A proline in a loop, followed directly by two arginines, marked one end of the binding site on a putative PadR family transcriptional regulator from Microcystis. The rest of the site ran across neighboring strands and a helical face.

Target sequence: MFNRQKNEKNESQDLSTLEECLLTLLAAESPSRQPRGMYGLEFTDAIAKASQEKRKISYGSLYPALHRMEERGLISSKWGYEATGPRRKYYIITPKGREIYRQVQEFRSNLIPCALEIYGVHCLANRESDLKSEIEIV

The binder was a 94-residue miniprotein that met this surface with its first two helices.

Starting sequence: SGEISKLLDKYGKLNYEVIAKIRKYAAEGGHEEKIKKLNKLAAFIYDHMEELNKMHAAVEKGKDSEKARKDREKEMKKLVKKRKEAQKELDALN

A model of the two together, with the target as the first chain:
């Protein structure tokens, strides 16, 4: 009998590029008793600004991504009010979301060192072989 | 799910317009009745966006019986009509 858990993807590996962007934006807020979070327009504006207007995320892509992240427990939502301003649905990162964010950032941080180890090991292996040949001749 | 995503985008743009009008009237002052109506409209829009998100999630999971497709088609037609009604209501609040 196959274990269903063996066939499921790791949650940190299942994040789309958009979902990583959204989680990154929300993770930038320090933990507090009353987190502010972000609402829909703020996500699209932030991504557009960060990409120098090269990435324009539609609401048709944004809201399904937010919904999936909420279903996974990475974020939660609440209604936010200003005294005279609009009623908006705000999204905030959860403790689980912060842990997944940390795992994703750790993975991203490790890619370059791993690649450099491979390229450096290849270069070092060639140099070590050349040195060993020189030493053995002598 | 392309149609669901397109309708979600239309609802999101409509909600943005509602929020922009609320901010305008709040800055001007003296528009409390309009702001109350606009807040109710924003809540209405969000409720239907939530329905669209659930439909999108269901399609992504691949649970597509013939009955489910017919029910979804019927719901999509209702949601298109409701968006048009919400747009008319927004346009009337000038």

All structures and outcomes here were computed by a prediction model, and none was measured in an assay. Each design was made by changing the template, meaning the best binder up to that point, and was compared with it.

## Design 1: D9→Y/A26→L

In the binder's first helix, D9 hydrogen-bonded to the backbone of target Y59, and A26 rested against target T84. With tyrosine and leucine in their places, predicted affinity was far lower. The model gave no reliable pose, so the lost hydrogen bond and the added bulk were both possible causes.

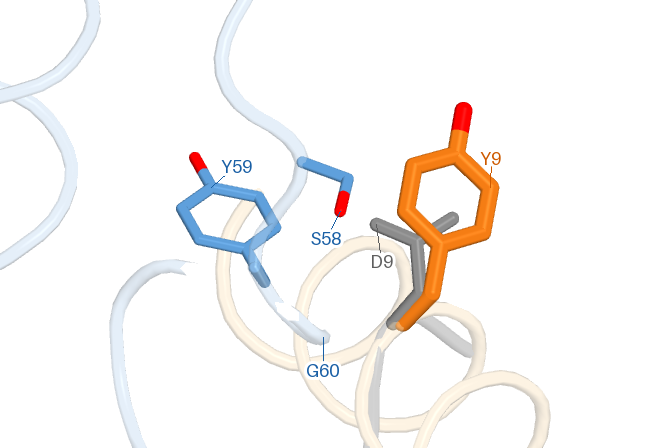
D9→Y overlaid on the template's pose near target S58, Y59 and G60, with the old side chain gray, the new one orange and target residues blue. Here and below, any dashes link polar atoms that lie close in one sampled model; the discussion ignores those that don't recur across predictions.

## Design 2: D9→N/A26→M

The same binder positions, facing target Y59 and T84, received asparagine and methionine. This design was a poorer predicted binder, and its placement was uncertain. Asparagine keeps the shape of aspartate and methionine is flexible, either of which might explain a milder loss than in design 1.

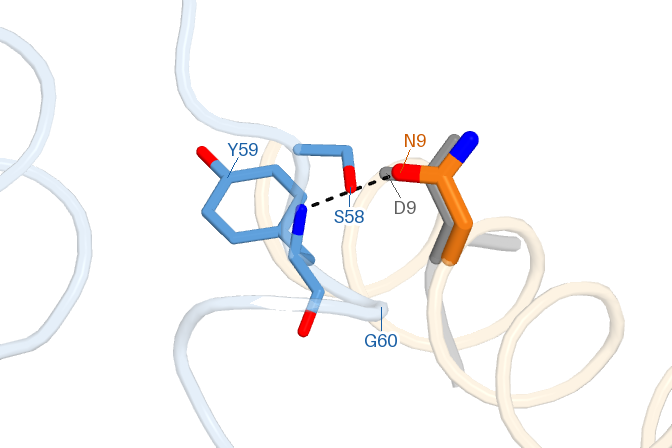
D9→N beside target S58, Y59 and G60.

## Design 3: L8→T/K61→D

Binder L8 lay against target P64, while K61, in the second helix, only grazed target E71. The pair was computed to be strongly unfavorable and left no dependable contacts to inspect. Threonine may have covered the proline poorly, or aspartate may have repelled the target's glutamate.

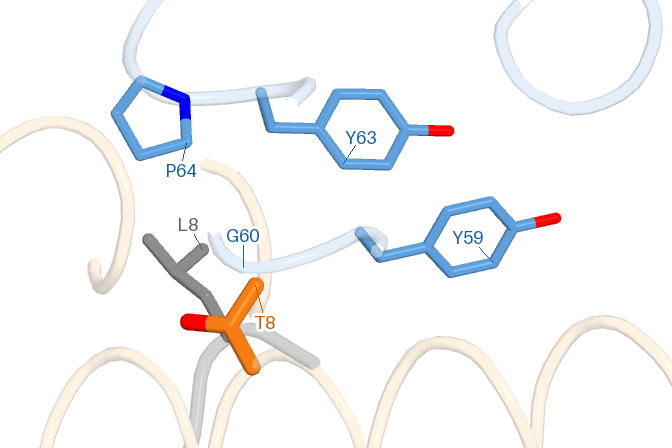
L8→T with target Y59, G60, Y63 and P64.

## Design 4: D9→L/E60→Q

These changes replaced binder D9, bonded to the backbone of target Y59, and binder E60, which formed a salt bridge with target R68. The design ranked far lower and could not be placed with confidence. Leucine's side chain cannot hydrogen-bond and glutamine has no charge, so either polar link could have been the costly loss.

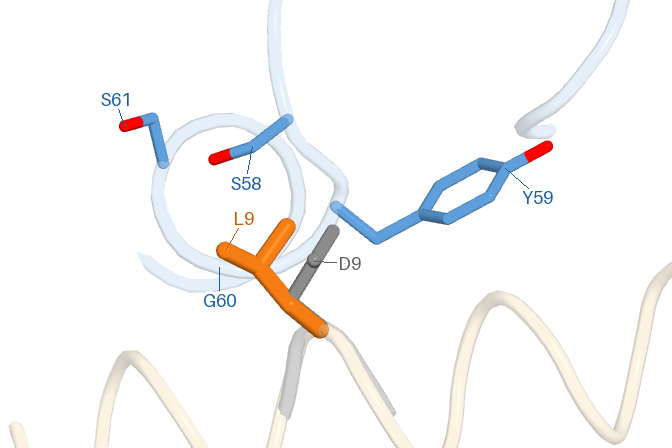
D9→L overlaid on the template's pose, near target S58, Y59, G60 and S61.

## Design 5: N53→Y/E60→D

On the binder's second helix, N53 touched target Y63 and H67, and E60 paired with target R68. By the model, the variant was much less likely to bind. No trustworthy structure emerged; the tyrosine may have crowded the target helix, or the shorter acid may have fallen short of the arginine.

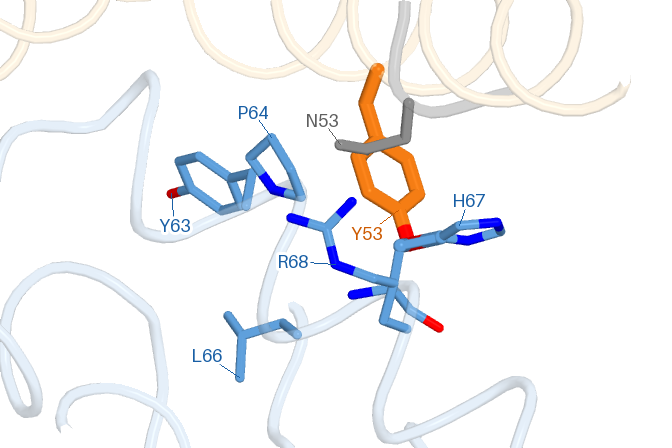
N53→Y among target Y63, P64, L66, H67 and R68.

## Design 6: A42→G

Binder A42, in the second helix, had no consistent partner on the target. Glycine left predicted affinity about the same and was not kept. It made no lasting contact either, suggesting that the methyl group mattered little to the interface.

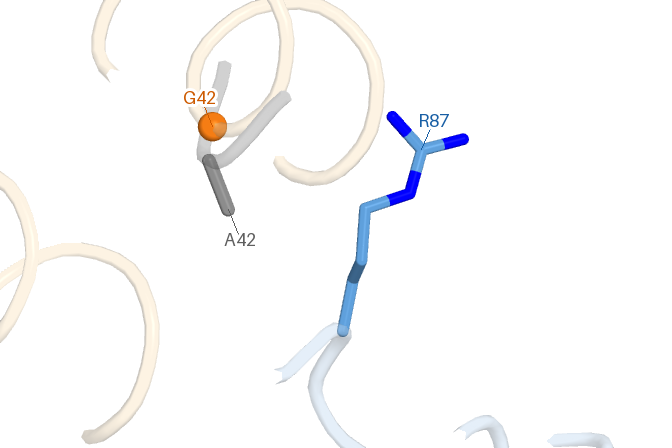
A42→G shown with target R87.

## Design 7: I19→V

I19, in the binder's first helix, leaned on target P86 and R88. The valine design ranked about level with the template, which stayed in place. V19 still met the proline but no longer reached the arginine, so that contact appeared dispensable.

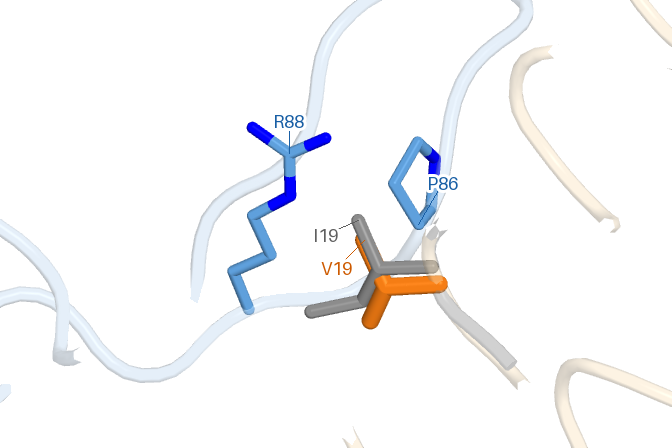
I19→V beside target P86 and R88.

## Design 8: I22→L

One turn along, binder I22 also touched target P86. Exchanging it for leucine lowered predicted affinity and left the pose in doubt. Because the two side chains are isomers, shape was the likely issue: a branch close to the backbone may fit this loop better than one farther out.

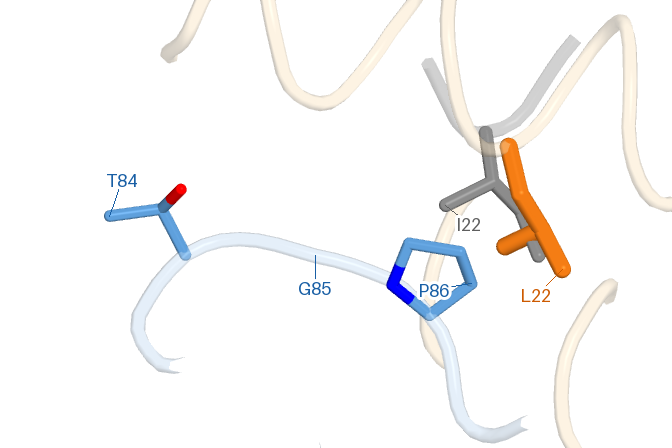
I22→L at the target loop of T84, G85 and P86.

## Design 9: N39→L

From the second helix, binder N39 made a hydrogen bond to the backbone of target R87. Leucine produced a much poorer predicted binder, with no settled position on the target. A nonpolar group there may have shielded the loop's polar backbone from water without offering it a partner.

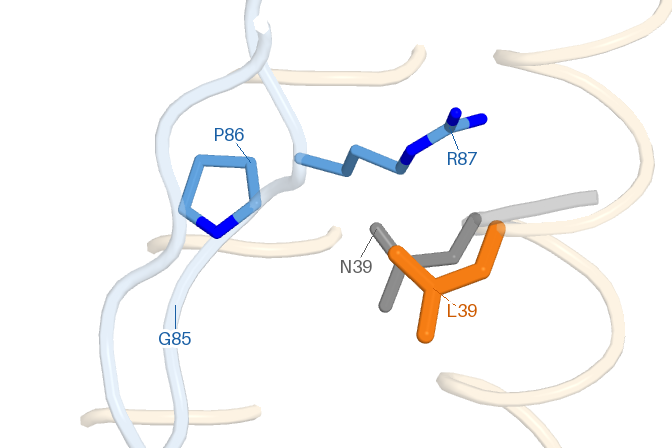
N39→L overlaid on the template's pose, by target G85, P86 and R87.

## Design 10: I19→F/I22→V

Both binder isoleucines contacted target P86, and I19 also reached target R88. The combination ranked higher and became the template. F19 spread across target P86, R87 and R88, V22 stayed on the proline, and binder N39 lost its hydrogen bond to target R87. A broad ring beside a smaller, still β-branched neighbor may have suited the loop, though neither change was tested alone.

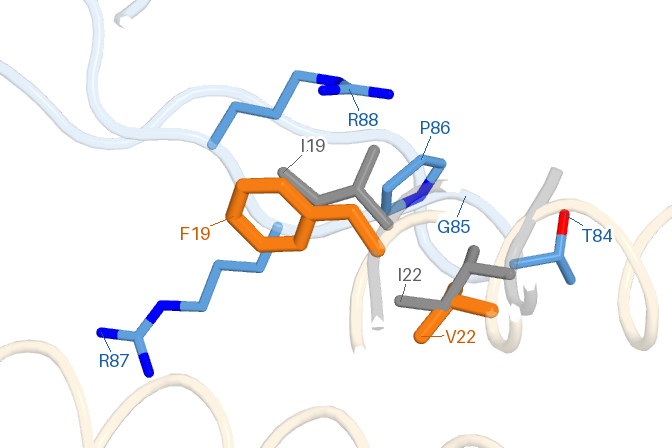
I19→F/I22→V against target T84, G85, P86, R87 and R88.

## Design 11: S5→Y

Near the start of the first helix, binder S5 sat against target G60. Tyrosine was computed to be highly unfavorable, and the complex was too uncertain to read. A glycine lets a partner helix approach closely, so there was probably little room for a ring.

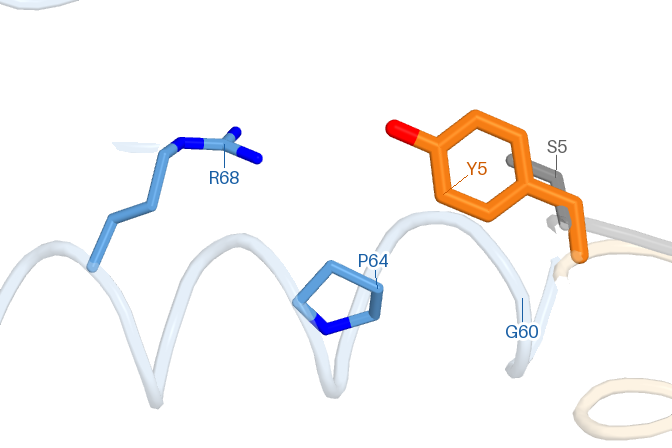
S5→Y with target G60, P64 and R68.

## Design 12: G12→V

Binder G12, in the first helix, made only glancing contact with target Y59. Predicted affinity fell steeply with valine. The model found no convincing arrangement, but the light contact may have concealed a tight space in which having no side chain was useful.

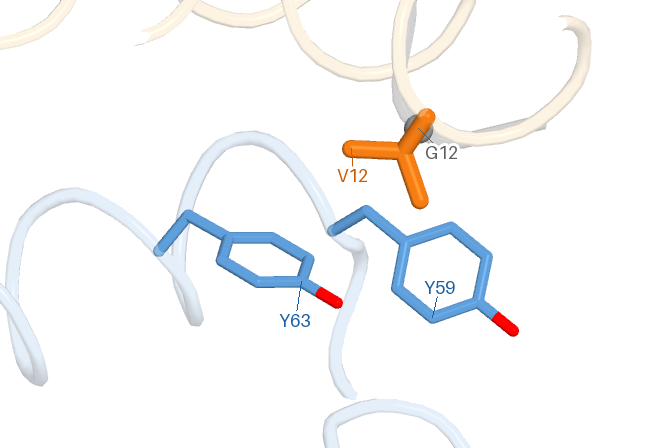
G12→V near target Y59 and Y63.

## Design 13: V22→L/K54→H

Binder V22 rested on target P86, and K54, in the second helix, brushed target H67. This design was far less likely to bind, by the model, and lacked a reliable pose. Leucine at 22 had been unfavorable alone in design 8, making it a suspect, but the histidine could also have contributed.

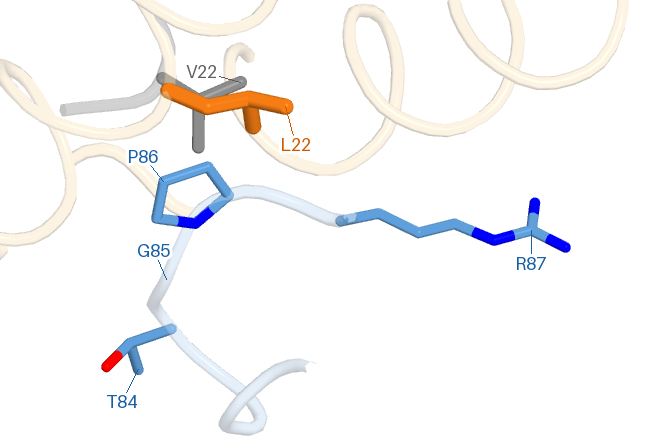
V22→L overlaid on the template's pose, next to target T84, G85, P86 and R87.

## Design 14: Y46→W

Y46, in the binder's second helix, lay against W79 and K89 on the target's strands. Tryptophan gave a better predicted binder and was carried forward. W46 kept those partners and added target Y63, so the larger ring seemed to bridge strands and helix. Elsewhere, binder S5 gained a hydrogen bond to the backbone of target G60, and binder D9 came against target S58.

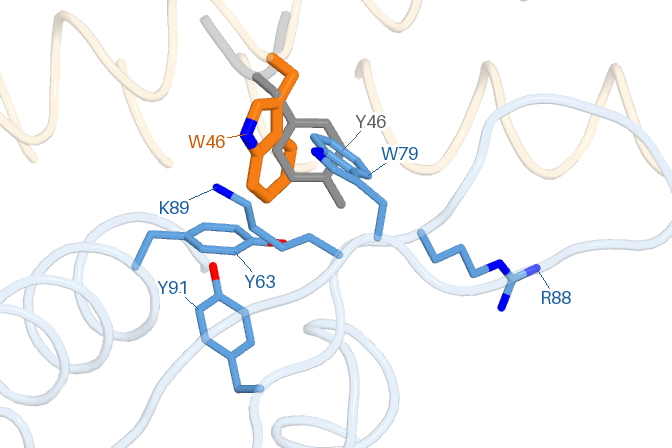
Y46→W among target Y63, W79, R88, K89 and Y91.

## Design 15: G12→F

Phenylalanine replaced binder G12, which skimmed target Y59. The design ranked far below the template, and its binding geometry was unresolved. With both valine and phenylalanine disfavored, lack of space was the simplest reading.

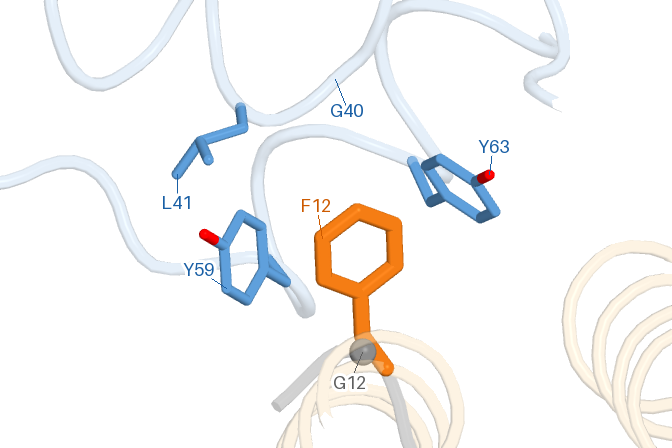
G12→F with target G40, L41, Y59 and Y63.

## Design 16: D9→A/A57→F

Binder D9 now touched target S58 as well as bonding to the Y59 backbone; binder A57, in the second helix, was just within reach of target H67 and E71. Together the changes sharply reduced predicted affinity, and no credible pose remained. Alanine removed the hydrogen-bonding group and phenylalanine may have been too large, but their effects could not be separated.

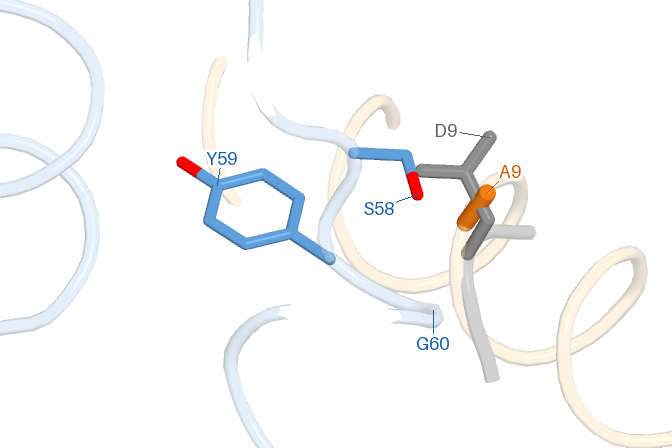
D9→A beside target S58, Y59 and G60.

## Design 17: N53→L

Binder N53 held a polar amide against target Y63 and H67. Leucine was computed to be favorable and joined the template. L53 contacted target Y63 and P64, whose rings probably suited a medium-sized nonpolar side chain. The gain came even though binder S5 lost its hydrogen bond to target G60 and binder V22 lost a contact with target G85.

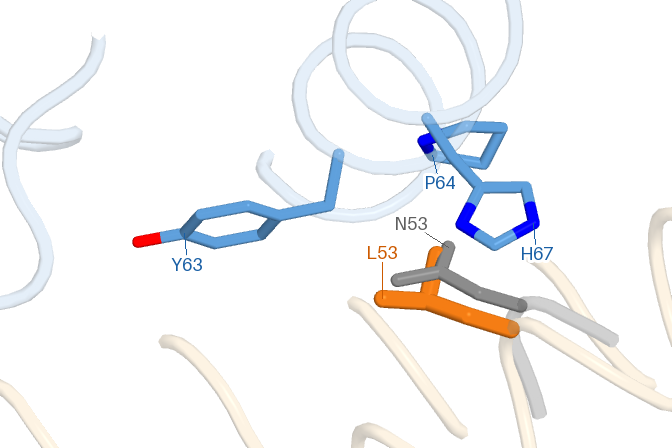
N53→L against target Y63, P64 and H67.

## Design 18: L8→I/F19→N

In this template, binder L8 covered target G60 and P64, and binder F19 lay on target P86 and R88. Predicted affinity was higher, and both changes were kept. I8 retained the same partners, while N19 touched only the proline.

Binder D9 gained a hydrogen bond to the backbone of target G60, and binder V22 and A26 met target G85 and T84, respectively. Binder S5 parted from target G60, and binder N39 from target G85 and P86. The first helix may have settled differently, but the contacts did not show which change was responsible.

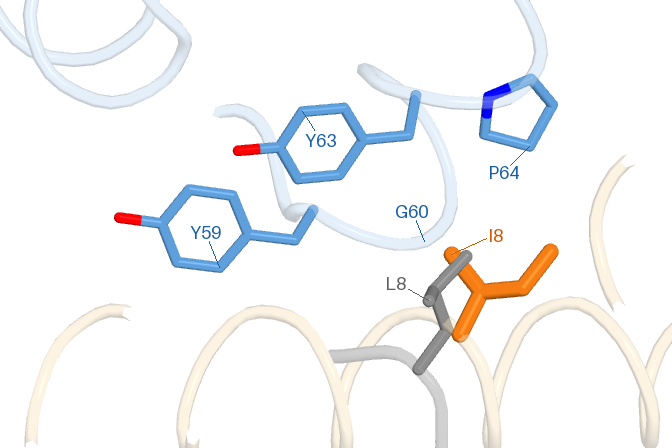
L8→I with target Y59, G60, Y63 and P64.

## The resulting binder

Design 18 was the best overall and ranked far above the start. Relative to the starting sequence, it carried L8→I/I19→N/I22→V/Y46→W/N53→L, and its interface was predicted with confidence.

Final sequence: SGEISKLIDKYGKLNYEVNAKVRKYAAEGGHEEKIKKLNKLAAFIWDHMEELLKMHAAVEKGKDSEKARKDREKEMKKLVKKRKEAQKELDALN

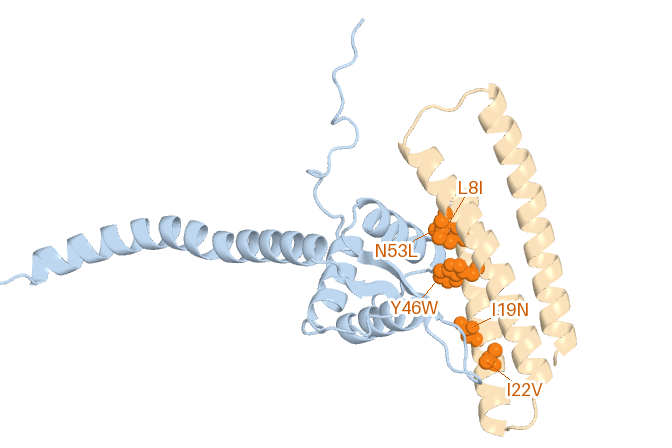
The whole final complex, with the target pale blue, the binder pale orange and side chains that differ from the start as orange spheres.

## What the predictions favored

Against the target's helical face and strands, the predictions favored a nonpolar center. Binder I8 covered target G60 and P64, binder M49 and L53 met target Y63, and binder H56 lay on target P64. Tryptophan at binder 46 spanned target Y63, W79 and K89. Of these, W46 and L53 were each supported by a single change.

Polar contacts surrounded that center. Binder D9 bonded to the backbone of target Y59 and G60, and binder E50, E60 and K61 paired with target K89, R68 and E71, respectively. Every design that replaced D9, E60 or K61 ranked lower, although each also carried another change.

At the target's P86 loop, the model preferred isoleucine or valine at binder 22, with alanine retained at 26. Position 19 was more permissive: valine was neutral, and phenylalanine and asparagine each appeared in a favorable pair.

The predictions argued against leucine at binder 22, and at 39 too, even though the hydrogen bond from N39 was absent in the final design. They also favored staying small where the first helix passed target Y59 and G60, with serine rather than tyrosine at binder 5 and glycine rather than valine or phenylalanine at binder 12.